User: The target is alpha-D-ribose 1-methylphosphonate 5-triphosphate synthase subunit PhnG, from Gammaproteobacteria.

Target sequence: MEQEKQTPRQRWMSVLARTDANALITHWDKLALDPQYQLVRAPELGLAQVRARMGGTGNAFNMGDVTITRAVVRLGSGELGYSYVTGRNKRHAELAAVVDAMMQTSAHDALQQALISPLAAEKAEQEQLRAREVATSKVDFFTMVRGEDE

Starting minibinder: SSAREIVREVLQEAAALGGVASDFAKDAGVPPDEVSRYVRQMESKLESVFEEALSSGMSPEELEDYLLDKLFDLIDEFMNEIFSNQ

In silico complex, binder last:
Amino acid sequence: MEQEKQTPRQRWMSVLARTDANALITHWDKLALDPQYQLVRAPELGLAQVRARMGGTGNAFNMGDVTITRAVVRLGSGELGYSYVTGRNKRHAELAAVVDAMMQTSAHDALQQALISPLAAEKAEQEQLRAREVATSKVDFFTMVRGEDE
Amino acid sequence: SSAREIVREVLQEAAALGGVASDFAKDAGVPPDEVSRYVRQMESKLESVFEEALSSGMSPEELEDYLLDKLFDLIDEFMNEIFSNQ
């Protein structure tokens, strides 16, 4: 039941939102595609603040800022594409929206193979490397503190 | 397209965008329970917009354009709220 909360579109939109801008642009340029589309909502930068509350009930304080860029496009064939992406790269947001729209067309399988799947794999590898670095630091710490086997 | 079919399509767009926003917020460190709460708030606000729009007498074309415009406004508001309140 919980596994069905994320549709295929939600998955590719999440990949596009989280990917590195240069990775997306590089993969896209290799495809040499030139789709027709219109901007329904041009790329616009926003600032989201990550806040926390002291003691669970205290006043909020800012833990950091996250810049988000959002775009909405419509293909000549009528499909709507929507994006929001981390950072302030307007080209990233525009391409992500275009890809989202094109994934809803007959171009789906080609873009899945050439763009979405490679980007998802690159992101998964980055997260694995980060997780291993954290785990290694944890092991070193516990070994130093305890000084025993196990 | 009937008004009900247009509403169904816009709700599907909202669910897709809510899922992406949920994943994005989780990566930024927002607690999953808080993300789920904001998604439900966005869905509730969208339902209110649908009820008002359906009683307005808009043509199907006017209804689709209006609902999509409102959806994108609500998504922008949702993203601002989810990060501002954490």

Reply: All structures and binding effects here are inferred by computation, not observed.

User: Would the L68M variant lose grip on the target?

Reply: Yes, its predicted grip loosens, so the starting design remains the parent. Leu68, in the binder's third helix, has no steady target contact, and the methionine variant cannot be placed with confidence. The contacts leave the decline unexplained.

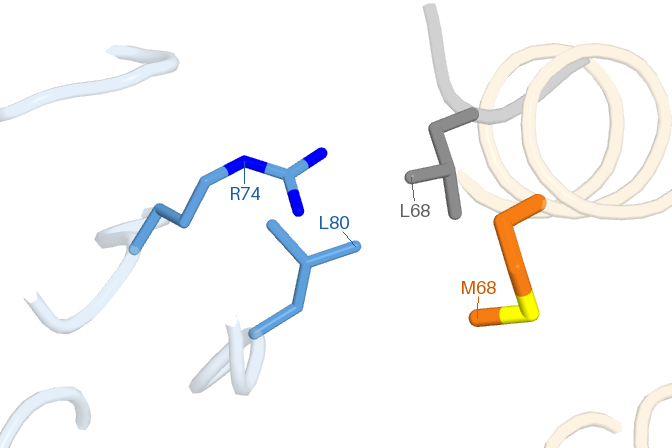
L68M near target Arg74 and Leu80, with the old side chain gray, the new one orange and target residues blue. The close-ups each come from a single predicted structure, whose polar contacts are dashed; the text counts only contacts that most of the models share.

User: Does V20N+D27E hurt binding?

Reply: Yes, it is predicted to hurt. In the binder's first helix, Val20 packs against target Met13 and Asp27 forms a salt bridge with target Arg18. The variant has no reliable pose. Asparagine may be too polar for methionine, or glutamate too long for the bridge.

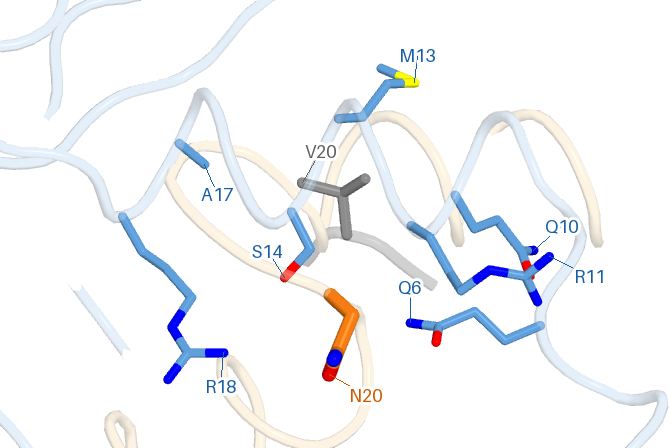
V20N laid onto the parent's pose, near target Met13, Ser14 and Ala17.

User: Compared with the parent, does I75M+N80T improve binding?

Reply: Yes, predicted binding improves, and this becomes the parent. Both positions lie in the third helix, where Ile75 has no steady contact and Asn80 only grazes target Leu47. Met75 packs against target Tyr84 and hydrogen-bonds to it through the binder's backbone, while Thr80 packs against target Gln49 and bonds to its backbone.

Binder Asp76 also gains a backbone bond to Tyr84, and binder Met79 and Phe83 reach target Ile68 and Val66, though binder Phe24 leaves Tyr84. The helix seems better seated on the target's strands, but neither change can be credited alone.

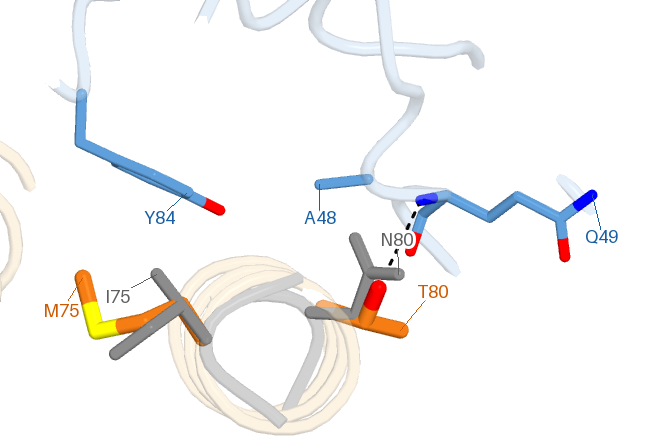
N80T and I75M beside target Ala48, Gln49 and Tyr84, with the old binder laid onto the new pose.

User: Should I expect D69E+F72M to boost binding?

Reply: No, expect a steep decline. In the third helix, Asp69 pairs with target Arg41, and Phe72 lies against target Arg70, Val72 and Tyr84. No trustworthy pose emerges for the variant. Flexible methionine may be a poor substitute for a flat ring, though the longer acid could also contribute.

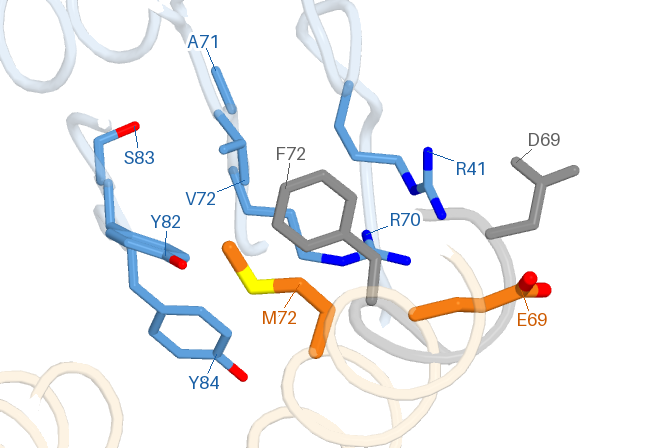
F72M and D69E with target Arg41, Arg70, Val72 and Tyr84.

User: Does D27T+D65Y disrupt association with the target?

Reply: Yes, modelled association weakens, and the pose is uncertain. Binder Asp27 bridges to target Arg18, and Asp65, in the third helix, holds target Arg41 through a salt bridge and a backbone hydrogen bond. Losing both charges probably outweighs any relief from Asp27's closeness to the like-charged target Glu127.

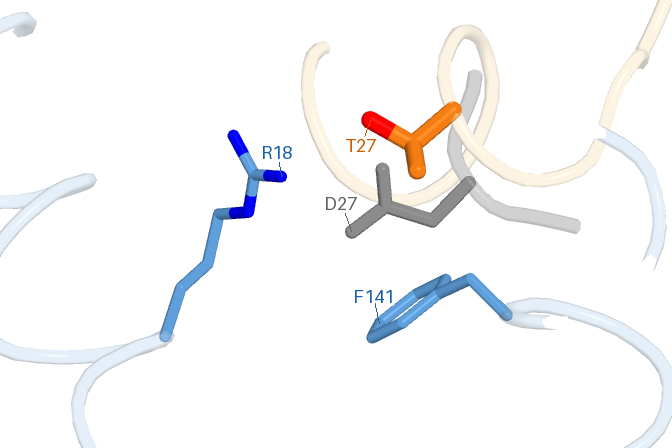
D27T with target Arg18 and Phe141.

User: What's the verdict on E13D?

Reply: Very favourable: predicted binding improves greatly, making this the parent. Glu13, in the first helix, bridges to target Arg9 and packs against target Tyr82, but sits close to target Asp100. Asp13 keeps both useful contacts, adds a hydrogen bond to Tyr82 and no longer crowds Asp100. The shorter acid seems to place its charge better, even though binder Met79 loses contact with target Ile68.

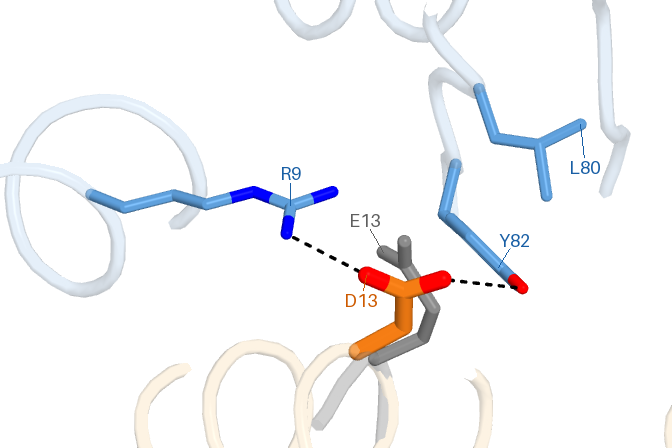
E13D with target Arg9, Leu80 and Tyr82.

User: Would M75I+N85S lose grip on the target?

Reply: Yes, its modelled grip loosens. Restored Ile75 still packs against target Tyr84 but lacks Met75's backbone bond. Near the third helix's end, Asn85 brushes target Arg53, whereas Ser85 has no lasting contact.

Binder Phe72 loses its packing with Tyr84, Asp76 its backbone bond to that residue, and Ser84 its bond to target Gln49, although binder Phe24 gains target Ile68. Branched isoleucine may seat the helix less well, but its effect is not isolated.

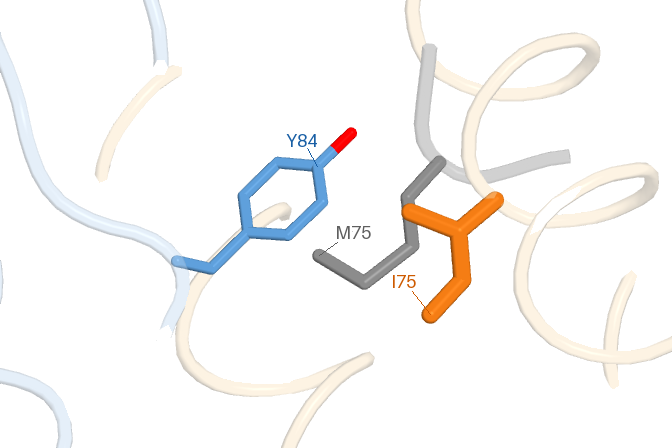
M75I beside target Tyr84.

User: Does F72Y hurt binding?

Reply: Yes, the prediction is that it hurts. Binder Tyr72 keeps phenylalanine's packing with target Arg70, Val72 and Tyr84, adds Tyr82, and hydrogen-bonds to the target backbone at Ala71 and Ser83. These gains do not explain a decline. Perhaps burying the hydroxyl costs more than its bonds repay.

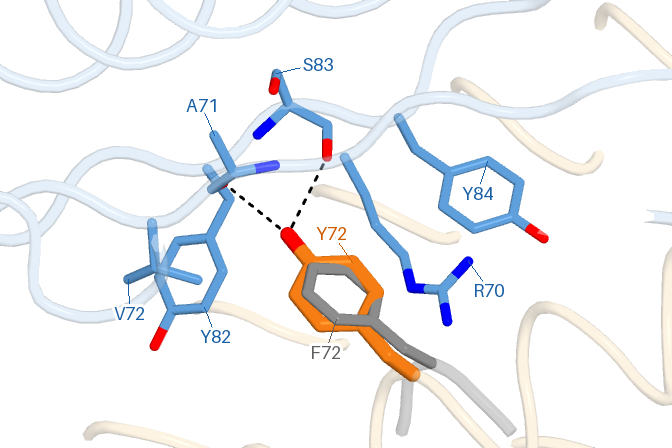
F72Y with target Arg70, Ala71, Val72, Tyr82, Ser83 and Tyr84.

User: Does D65R+M79W bind better than the parent?

Reply: No, computed binding declines sharply. Binder Arg65 loses both of aspartate's links to target Arg41, as one might expect of two positive charges. Further along the helix, Trp79 packs against target Tyr84 as methionine does, adding bulk without a new partner.

Binder Phe72 gains Arg41, but Met75 loses its backbone bond to Tyr84 and Ser84 its bond to target Gln49. Either change could be responsible.

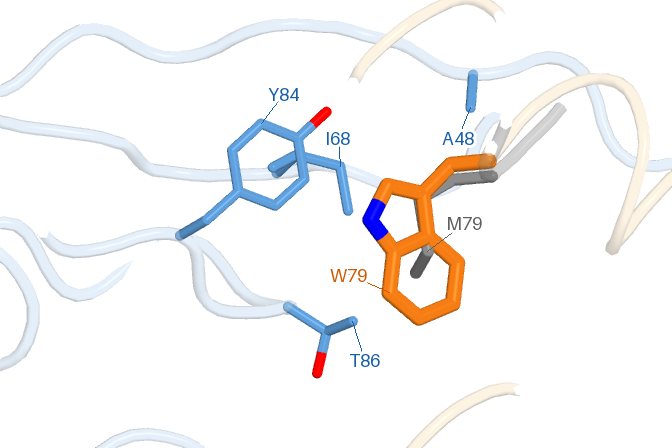
M79W with target Ala48, Ile68, Tyr84 and Thr86.

User: Should I expect a boost from A16V+F83H?

Reply: No, expect a decline. In the first helix, Ala16 packs against target Arg9, and valine also reaches target Gln10 and Met13. In the third, His83 keeps phenylalanine's contact with target Val66, and Met79 regains target Ile68.

However, binder Leu17 loses Met13 and Asp23 loses its bond to target Gln6. Valine may nudge the first helix away, or polar histidine may suit Val66 less well.

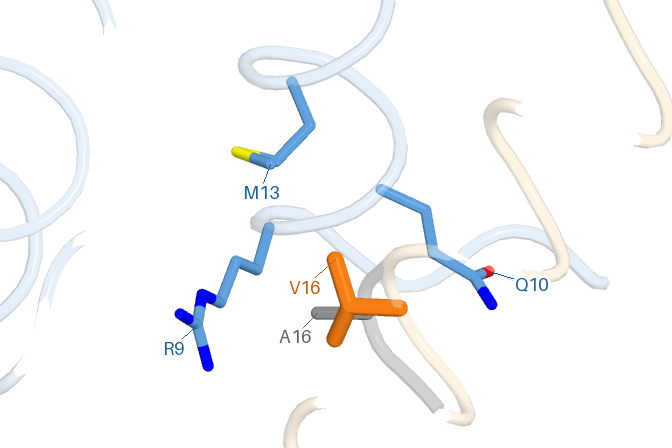
A16V with target Arg9, Gln10 and Met13.

User: Does D27M+L71A disrupt association?

Reply: Yes, predicted association suffers badly. Binder Met27 only skims target Arg18, where aspartate makes a salt bridge. In the third helix, Leu71 packs against target Tyr82, which alanine appears too short to reach. Binder Met75 and Asp76 also lose their backbone bonds to target Tyr84, and Phe83 leaves target Val66. Both the lost charge and the lost packing may matter.

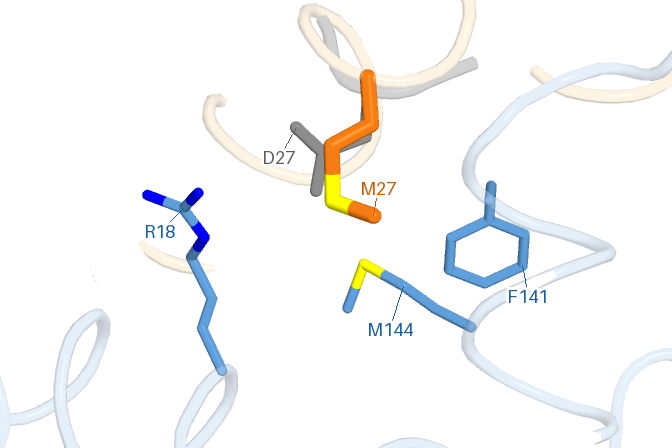
D27M with target Arg18, Phe141 and Met144.

User: What's the verdict on D23W+L68K?

Reply: Unfavourable, with much weaker predicted binding and no dependable pose. Asp23, in the first helix, hydrogen-bonds to target Gln6 and Ser14, and in this parent Leu68 packs against target Arg41, Val72 and Tyr82. Tryptophan may be too bulky for the small polar site, while lysine would bring positive charge into a largely nonpolar patch beside an arginine.

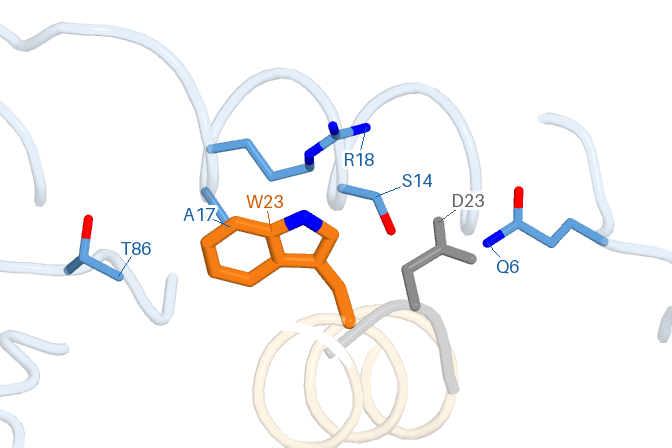
D23W with target Gln6, Ser14, Ala17 and Arg18.

User: Would D65N+D76G lose grip on the target?

Reply: Yes, its predicted grip loosens greatly. Binder Asn65 keeps hydrogen bonds to target Arg41 but loses the salt bridge. Binder Asp76 bridges to target Arg70 and bonds to target Tyr84 through side chain and backbone, whereas Gly76 hardly meets Tyr84. Two charge pairs disappear together, and glycine may also destabilize the third helix.

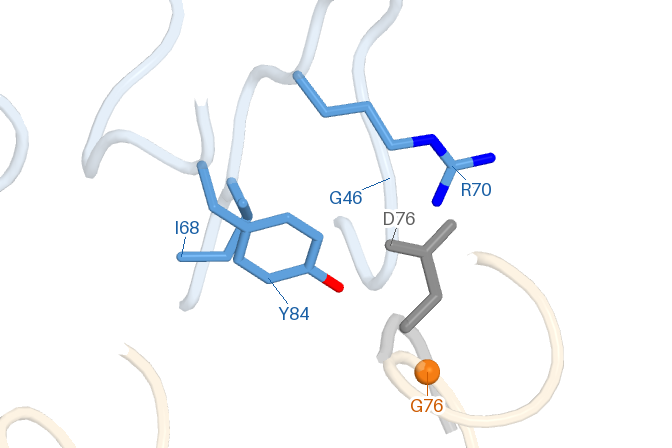
D76G with target Gly46, Ile68, Arg70 and Tyr84.

User: Does D76N alone hurt binding?

Reply: Yes, it hurts predicted binding severely. Binder Asn76 keeps a side-chain hydrogen bond to target Tyr84, but the salt bridge to target Arg70 goes, along with the backbone bonds from binder positions 75 and 76 to Tyr84. Since asparagine is nearly aspartate's size, this points to the negative charge, which glycine also lacks.

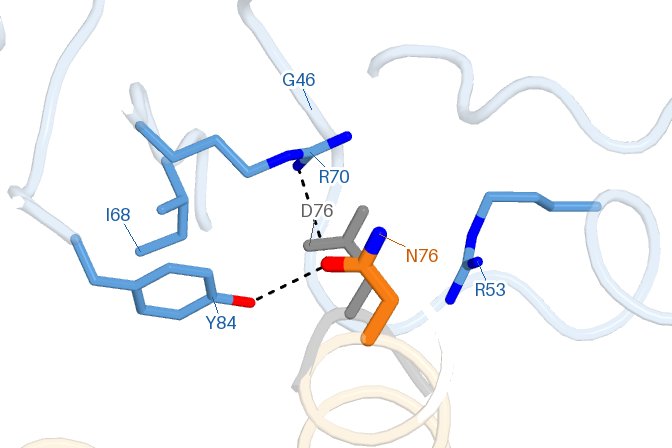
D76N with target Arg53, Ile68, Arg70 and Tyr84.

User: Compared with the parent, does A16G+Q86N improve binding?

Reply: No, predicted binding is on a par, and the parent stays. Binder Gly16 gives up alanine's packing against target Arg9 and only brushes target Gln10 and Met13, while binder Asp13 gains packing with Arg9, perhaps compensating. At the binder's tail, neither Gln86 nor Asn86 makes steady contact.

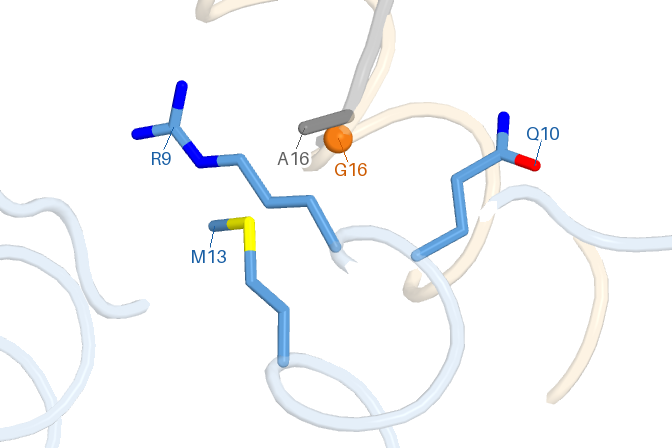
A16G with target Arg9, Gln10 and Met13.

User: Should I expect A16G+L17W to boost binding?

Reply: No, expect a large decline. Binder Gly16 again touches the target only lightly. Its neighbour Leu17 packs against target Met13 and Tyr82, whereas Trp17 leaves Met13 and spreads across Tyr82, Ser83 and Tyr84. Binder Asp13 and Asp23 gain packing with target Arg9 and Arg18, but binder Phe72 loses Tyr84.

Because A16G is tolerated alongside Q86N, tryptophan is the likelier cause, possibly by intruding between Phe72 and the target.

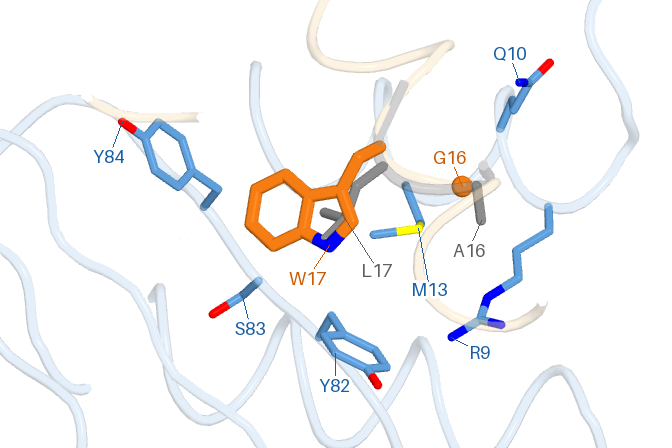
L17W and A16G with target Arg9, Met13, Tyr82, Ser83 and Tyr84.

User: Does A15N+L68I disrupt association?

Reply: No, modelled association is promoted, and this becomes the parent. In the first helix, Asn15 keeps alanine's backbone bond to target Gln10. Binder Ile68 packs against target Arg41, Val72 and Tyr82, just as leucine does. Binder Phe72 gains Tyr82, while Ser84 loses its bond to target Gln49. A subtly better fit is plausible, but such similar contacts do not reveal which change helps.

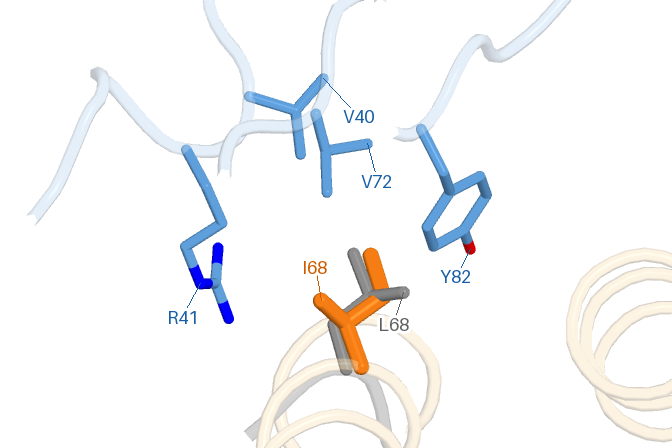
L68I with target Val40, Arg41, Val72 and Tyr82.

User: Which design is best overall?

Reply: The one carrying E13D+A15N+L68I+I75M+N80T. It is predicted to bind far better than the starting design, with a confidently modelled interface.

Final sequence: SSAREIVREVLQDANALGGVASDFAKDAGVPPDEVSRYVRQMESKLESVFEEALSSGMSPEELEDYLIDKLFDLMDEFMTEIFSNQ

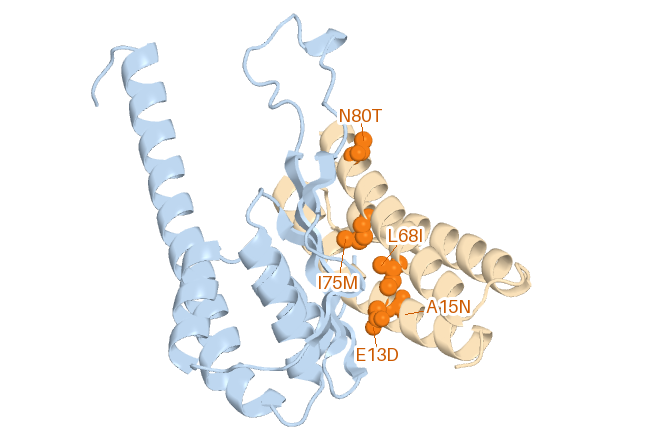
The final complex, with the target pale blue, the binder pale orange and side chains that differ from the start as orange spheres.

User: What does this target want from a binder?

Reply: The predictions favor acids facing the target's arginines. The clearest cases, each tested alone, are binder Asp13, which reaches Arg9 and Tyr82, and Asp76, whose charge pairs with Arg70. Binder Asp27 meets Arg18, Asp65 and Asp69 meet Arg41, and Glu64, left untested, meets Arg74. Binder Asp23 adds a hydrogen bond to target Ser14.

They also favor well-fitted nonpolar side chains. Binder Ile68, Leu71, Phe72, Met75, Met79 and Phe24 cover the strand surface around target Val72, Tyr82 and Tyr84, with Phe83 against target Val66. Binder Leu17 and Val20 pack against Met13 on the target's helix, and position 16 appears best kept small.

The predictions disfavor neutralizing binder Asp76 or adding a hydroxyl to Phe72. Paired changes suggest, less firmly, avoiding charge loss at binder positions 27 and 65, positive charge at 65 or 68, alanine at 71, and tryptophan at 17, 23 or 79. Extra contacts do not reliably improve predicted binding, so size and charge need to suit each site.